Scientist: The target is a DUF3243 domain-containing protein from Desulfuribacillus, with this sequence: MSVLDNFDEWKGYLAKRISQAESMGMSQDSIALAATKVGDFLAESVEPQNREEQLLKEMWVNSNEQEQQAIANALVKMLDNNR

The starting antibody Fv, numbered sequentially along each chain, is: VH: QVQLQESGPGLVKPSETLSLTCTVSGGSISSGVGYSGWIRQPPGKGLEWIGSIHHTGSANYNPSLKSRVTISVDTSKNQFSLKMNSMTAADTAVYYCARLALYFSRGGGRLVIEIRLYWGQGTLVTVSS VL: QSALTQPPSVSGAPGQRVAISCTGSSAIISDDNFAHWYQQLPRTAPKLLIYGSDERPSGVPDRFSGSQSGTSASLVITGLQPEDEADYFCQSRDKSLKSQVFGTGTKVTVL

Predicted starting complex, target first:
Amino acid sequence: MSVLDNFDEWKGYLAKRISQAESMGMSQDSIALAATKVGDFLAESVEPQNREEQLLKEMWVNSNEQEQQAIANALVKMLDNNR
Amino acid sequence: QVQLQESGPGLVKPSETLSLTCTVSGGSISSGVGYSGWIRQPPGKGLEWIGSIHHTGSANYNPSLKSRVTISVDTSKNQFSLKMNSMTAADTAVYYCARLALYFSRGGGRLVIEIRLYWGQGTLVTVSS
Amino acid sequence: QSALTQPPSVSGAPGQRVAISCTGSSAIISDDNFAHWYQQLPRTAPKLLIYGSDERPSGVPDRFSGSQSGTSASLVITGLQPEDEADYFCQSRDKSLKSQVFGTGTKVTVL
């Protein structure tokens, strides 16, 4: 599988979960805060399962809280544009 | 198991303020991912969303109620609360607290995000002149 | 009138199929704004039955299914059982008001 195929699958899943949460009443600001927990989960959990998770994990563990929030905000914005 | 329980008065006089508290057990509102909120149901009628709050204090409200509703959170007690001013007979309803939570795990080697929604049992609030 | 409209009631005999519609606007039901379904048994709190248009939470029987097309959603109950007699509500976010909206509700009667 190409990097693009794996990345598109990963983006599609996350975008769908964001849309579901929003339609259940989570605000955009709350979703941005929730996205930091994806980073925390990847940093605390087992080996990354794809290149996208590996990149996010490596960025995350080398970032402070303000930088982590910026990464999470950028991720949410990217997923919004992909909807 | 996460459980929610409403507490507060069952009878409120017209023009007074309703104050309800929801206590969450079996899970932390500050360490989890999600939000907490209030929904009401007048007897024999449908459900109406009142508002929701994230544990950091960010809240959203039903526009038709926003001018008289405040939702707050106390993470040290694992509770969130509803205050509604200027109660009238039209506000007589069963009041439910609810919590949406996201859970992260691995399934088949992939990141899995599960959405769960918990409800309290509801408390009847009657506004009586 | 509620922004999410459901039939007031539907009925069926045990073992039959019933369907409940939920109709809104594109601000409420769309490709990226999903309907969710709740079951409310008499004098109990609502219970999440279907979320994200078609996903069943753990513990919900597979005779309950959901779908969504255009500005409408549908809940289908196959193999209808007496314990399915309840009120059913759809719900989504109204993107224009940034608020949650519940449907008008449908009473399912098992004959």

Colleague: Every structure and binding effect here is a model's estimate, presumably reasonable, rather than a measurement.

Scientist: What happens with heavy p.Gly34Arg and p.Phe104Tyr, plus light p.Asp32Lys?

Colleague: Predicted affinity is lower, so the start remains the parent sequence. Heavy Arg34 finds no stable partner, and heavy Tyr104 keeps target Lys37 and Val38 but loses Phe41. Light Lys32 reaches target Asn82 and Arg83, while heavy Arg106 loses its salt bridge to target Glu53. No single replacement can be blamed.

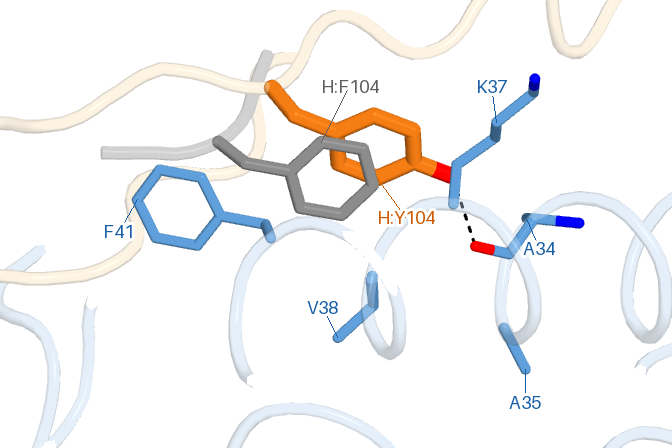
Heavy p.Phe104Tyr near target Lys37, Val38 and Phe41, with the old side chain gray, the new orange and the target blue. Only one of the repeated predictions is pictured each time, with dashes for its possible hydrogen bonds; only those that persist from model to model count as bonds in the text.

Scientist: And heavy p.Leu111Trp with p.Ile113Phe, both in CDR-H3?

Colleague: The pair lowers predicted affinity and is dropped. Heavy Trp111 trades target Val38 for Leu42 and Glu53, while heavy Phe113 loses the isoleucine's backbone hydrogen bonds to target Tyr13 and Arg17. The bulkier rings may displace the loop.

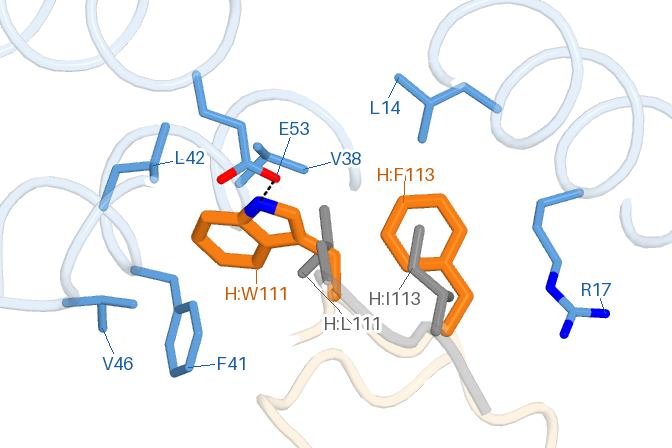
Heavy p.Leu111Trp and p.Ile113Phe among target Arg17, Val38, Phe41 and Glu53.

Scientist: What about heavy p.Phe104Tyr with light p.Glu55Asp and p.Arg93Trp?

Colleague: Predicted affinity is higher, and this variant becomes the parent sequence. Light Trp93, in CDR-L3, gives up arginine's salt bridge to target Glu22 but lies against Ser23 and Gly25, where an exposed backbone may suit a flat ring. Heavy Tyr104 and light Asp55 preserve their predecessors' contacts, and heavy Leu111 gains target Leu42. The credit cannot be divided.

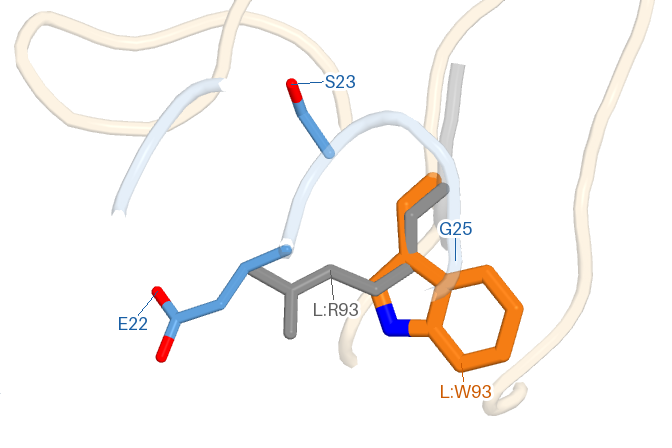
Light p.Arg93Trp beside target Glu22, Ser23 and Gly25.

Scientist: How does light p.Phe34Ile fare in CDR-L1?

Colleague: Predicted affinity is essentially unchanged, so phenylalanine stays. The ring rests on target Ser19 and Gln20, with a backbone hydrogen bond to Ser23, whereas isoleucine only grazes the helix. Those contacts seem dispensable.

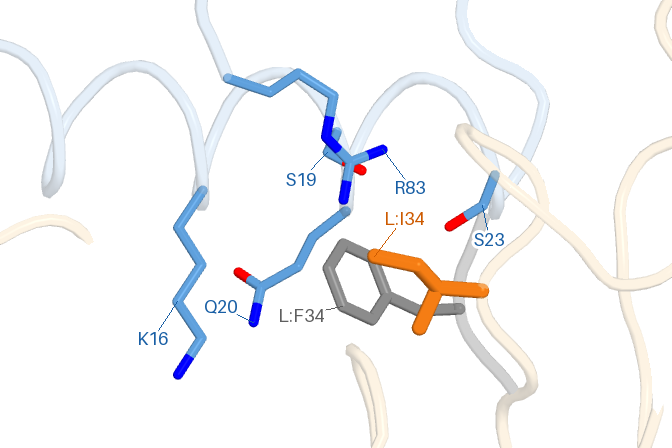
Light p.Phe34Ile near target Ser19, Gln20 and Ser23.

Scientist: Suppose we combine heavy p.Tyr104Phe with light p.Phe34His and p.Lys95Arg?

Colleague: That gives lower predicted affinity, and none is kept. Heavy Phe104 slips from target Val38 and Phe41 toward Ala34, and light His34 touches only target Ser23. Light Arg95 gains a salt bridge to target Glu22 but approaches Arg83, whose like charge may offset it.

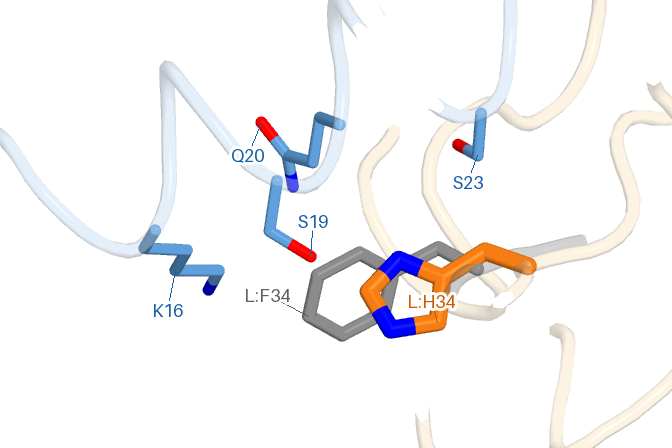
Light p.Phe34His near target Ser19, Gln20 and Ser23.

Scientist: And light p.Lys95Arg with heavy p.Gly34Leu and p.Tyr104Thr?

Colleague: Predicted affinity is much lower, so the parent sequence stands. Heavy Thr104 loses target Lys37, perhaps being too short to span the helix face. Heavy Leu34 makes no lasting contact, but neighboring Tyr35 loses its hydrogen bond to target Met24, so replacing the flexible glycine may disturb CDR-H1. Light Arg95 again sits between target Glu22 and Arg83.

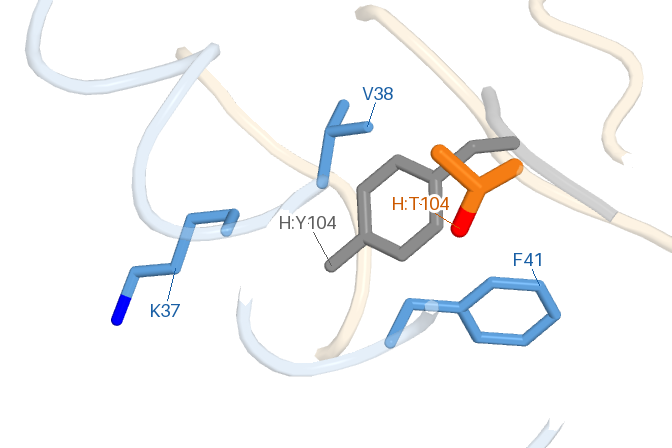
Heavy p.Tyr104Thr against target Lys37, Val38 and Phe41.

Scientist: What do heavy p.Gly32Asn and p.Leu111Tyr do alongside light p.Tyr51Leu?

Colleague: They lower predicted affinity and are discarded. Heavy Leu111 nestles against target Val38, Phe41 and Leu42, but tyrosine leaves that hydrophobic patch, a plausible cause. Heavy position 32 lacks a stable contact either way, and light framework position 51 still meets target Gln20.

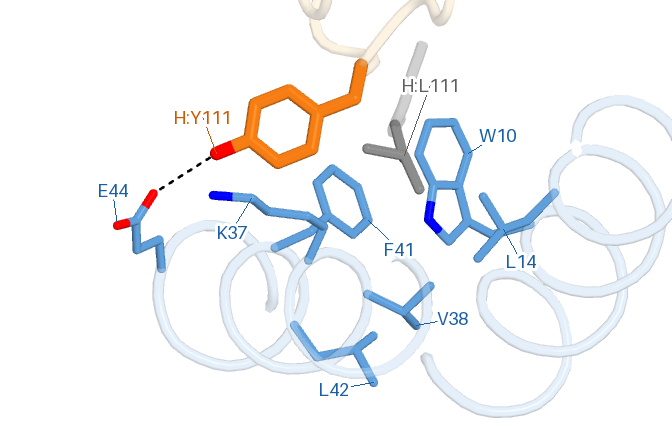
Heavy p.Leu111Tyr near target Val38, Phe41 and Leu42.

Scientist: What about heavy p.Tyr35Arg alone?

Colleague: Predicted affinity is lower, so tyrosine stays. Its ring covers target Met24, Gly25 and Met26, and it hydrogen-bonds to the Met24 backbone. Arginine keeps only Met26 and bonds to Ser30 instead, which apparently cannot replace that close fit around the turn.

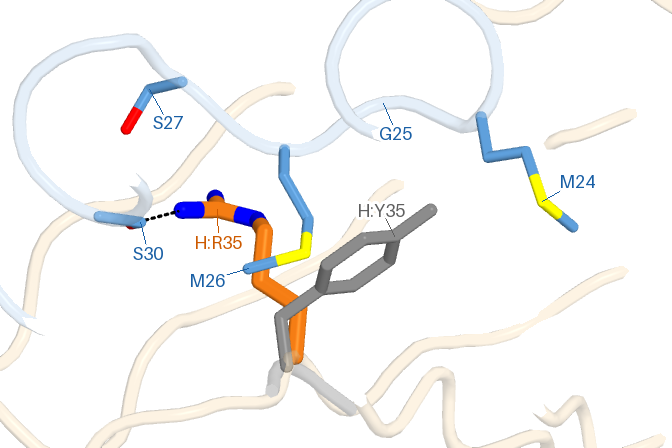
Heavy p.Tyr35Arg beside target Met24, Gly25, Met26 and Ser30.

Scientist: How about heavy p.Thr56Ile and p.Tyr104Asp with light p.Trp93Ser?

Colleague: This variant has much lower predicted affinity and is set aside. Heavy Asp104 loses target Lys37 and Val38, keeping only Phe41, an unlikely match for a charge. Light Ser93 adds backbone hydrogen bonds but no longer covers target Gly25. Heavy position 56 just brushes target Leu33 either way, so losing the two rings is the likelier cause.

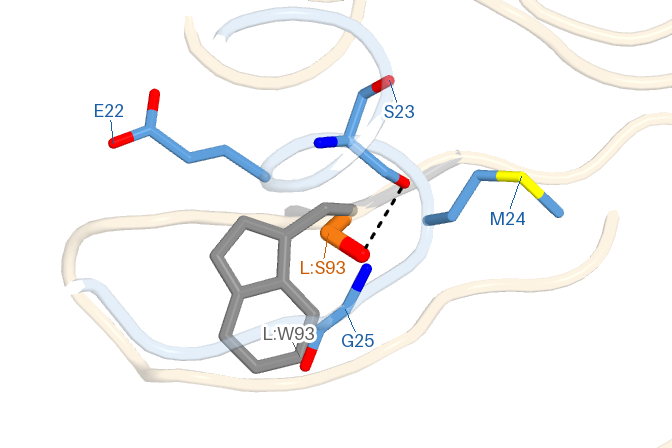
Light p.Trp93Ser beside target Ser23 and Gly25.

Scientist: What does heavy p.Ile115Phe do?

Colleague: Predicted affinity is higher, making this the parent sequence. The CDR-H3 ring keeps target Gln20 and Met24 and adds Ala21, probably filling space beside that small residue. This seems to outweigh the hydrogen bonds that light Phe34 and Gln91 lose to target Ser23.

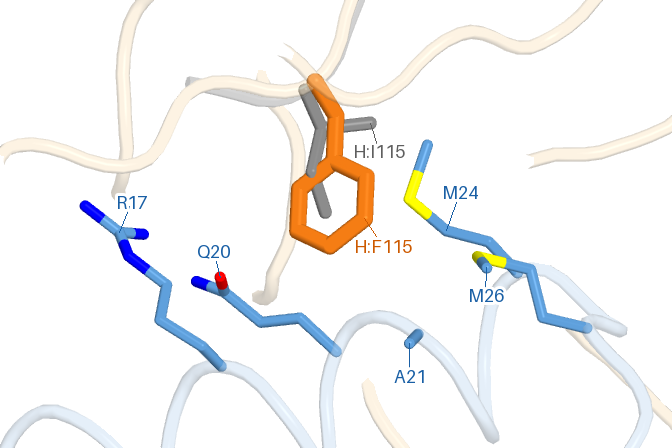
Heavy p.Ile115Phe against target Gln20, Ala21 and Met24.

Scientist: And light p.Asp54Glu in CDR-L2?

Colleague: Predicted affinity holds about level, and aspartate stays. Both acids form a salt bridge with target Lys16, whose flexible side chain can presumably accommodate either length.

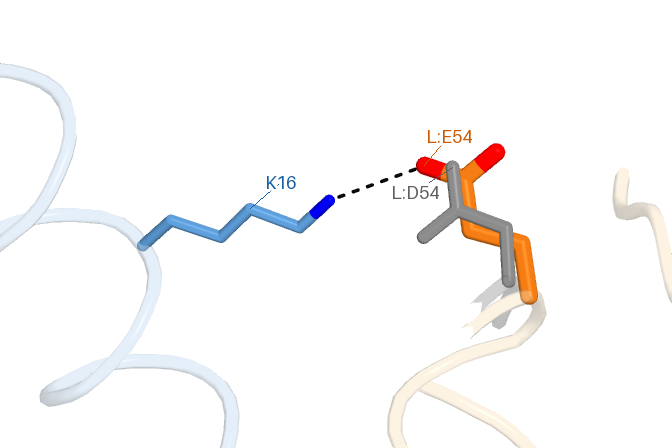
Light p.Asp54Glu facing target Lys16.

Scientist: What follows from heavy p.Val33Tyr and p.Arg110His with light p.Phe34Thr?

Colleague: There is little change in predicted affinity, so none is adopted. Heavy Tyr33 keeps target Ala34 but loses Lys37, and heavy His110 loses arginine's hydrogen bond to target Gln49. Light Thr34 swaps contact with target Ser19 and Gln20 for a hydrogen bond to Ser23. These contacts may matter little, or the effects may cancel.

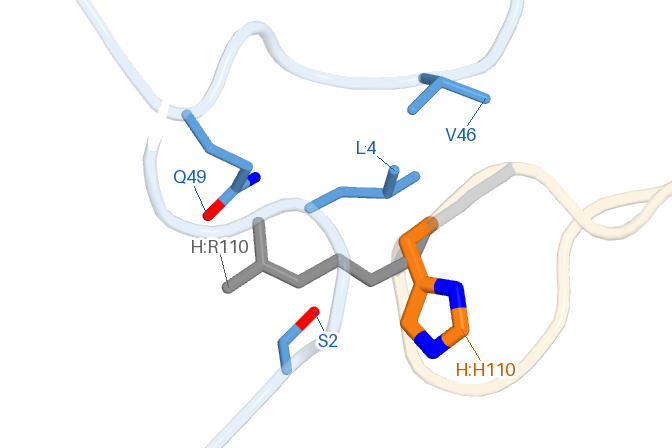
Heavy p.Arg110His near target Ser2, Val46 and Gln49.

Scientist: How does heavy p.His54Tyr fare in CDR-H2?

Colleague: It gives higher predicted affinity and joins the parent sequence. Histidine rests on target Ser30, whereas the longer tyrosine lies along Met26 and Ser27 and hydrogen-bonds to the Gly25 backbone. Neighboring heavy His55 also gains target Asp29 and Ser30, suggesting the whole loop seats better.

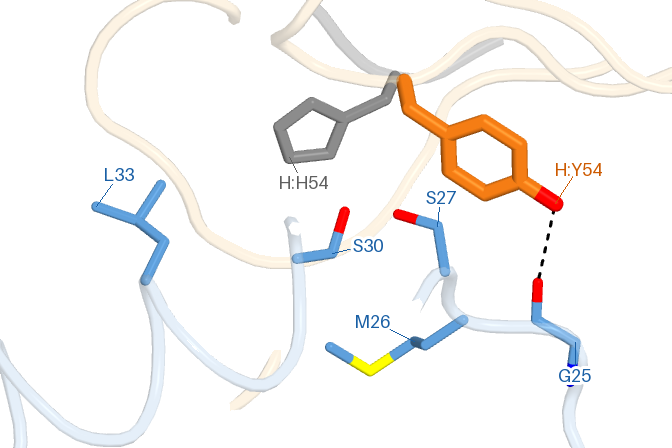
Heavy p.His54Tyr near target Gly25, Met26, Ser27 and Ser30.

Scientist: And light p.Asn33His with p.Ser53Asn?

Colleague: Predicted affinity is higher, and both are carried forward. Light His33 rests against target Glu22 and Ser23, where asparagine only skims Ser23. Flanking light Asp32 and Phe34 gain backbone hydrogen bonds to target Ser19 and Ser23, respectively. Light Asn53 hardly reaches target Lys16, so histidine looks the likelier contributor, though neither is tested alone.

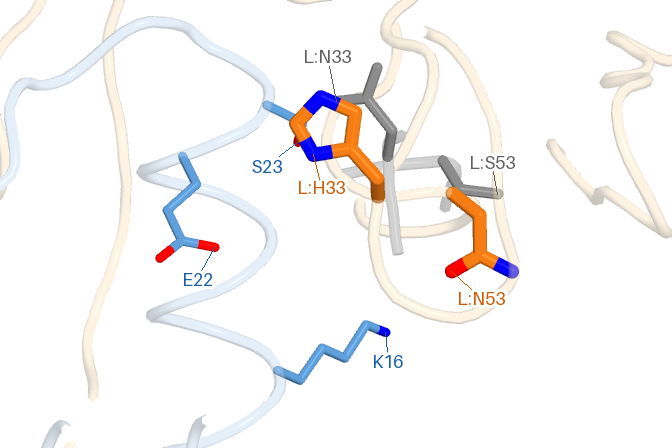
Light p.Asn33His and p.Ser53Asn near target Lys16, Glu22 and Ser23.

Scientist: What about light p.Asp55Glu?

Colleague: Predicted affinity is about the same, so aspartate remains. Glutamate keeps the salt bridges to target Lys16 and Arg17 but loses the hydrogen bond to Gln20. Charge seems to matter more than length.

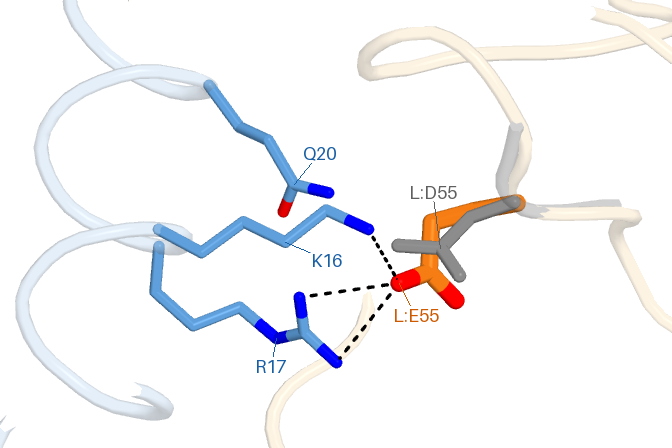
Light p.Asp55Glu facing target Lys16, Arg17 and Gln20.

Scientist: Which design comes out best overall?

Colleague: The one carrying heavy p.His54Tyr, p.Phe104Tyr and p.Ile115Phe with light p.Asn33His, p.Ser53Asn, p.Glu55Asp and p.Arg93Trp. Its predicted affinity is much higher than the start's, and its interface is modelled with confidence.

Its sequence is: VH: QVQLQESGPGLVKPSETLSLTCTVSGGSISSGVGYSGWIRQPPGKGLEWIGSIYHTGSANYNPSLKSRVTISVDTSKNQFSLKMNSMTAADTAVYYCARLALYYSRGGGRLVIEFRLYWGQGTLVTVSS VL: QSALTQPPSVSGAPGQRVAISCTGSSAIISDDHFAHWYQQLPRTAPKLLIYGNDDRPSGVPDRFSGSQSGTSASLVITGLQPEDEADYFCQSWDKSLKSQVFGTGTKVTVL

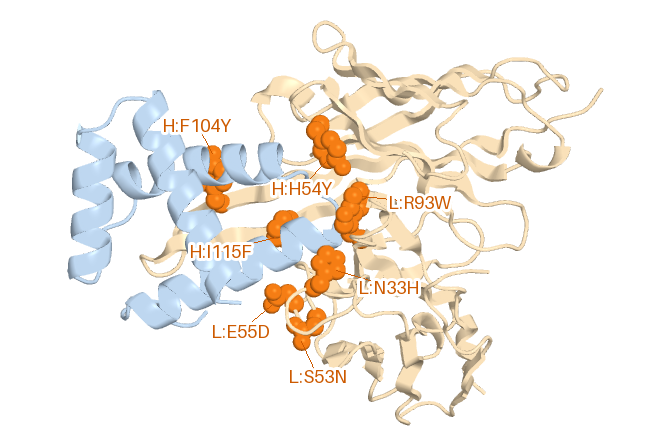
The final complex, with the target pale blue, the binder pale orange and side chains that differ from the start as orange spheres.

Scientist: So what does this target want from a binder?

Colleague: The predictions favor aromatic rings around target Gln20 through Ser27. Heavy Tyr35 and Tyr54 combine packing with hydrogen bonds to the target backbone, and heavy Phe115 covers target Ala21 and Met24. Light Trp93 and His33 fit this pattern, though each arrives with other replacements.

Around target Val38 and Phe41, they favor an aromatic at heavy 104 and leucine at heavy 111, with heavy Ile113 against target Tyr13 and Arg17. Either acid serves at light 54 and 55, opposite target Lys16 and Arg17, and light 34 appears tolerant.

They disfavor arginine at heavy 35. On the weaker evidence of combined replacements, they also argue against small or acidic residues at heavy 104, large rings at heavy 111 and 113, replacing heavy Gly34, and arginine at light 95 near target Arg83.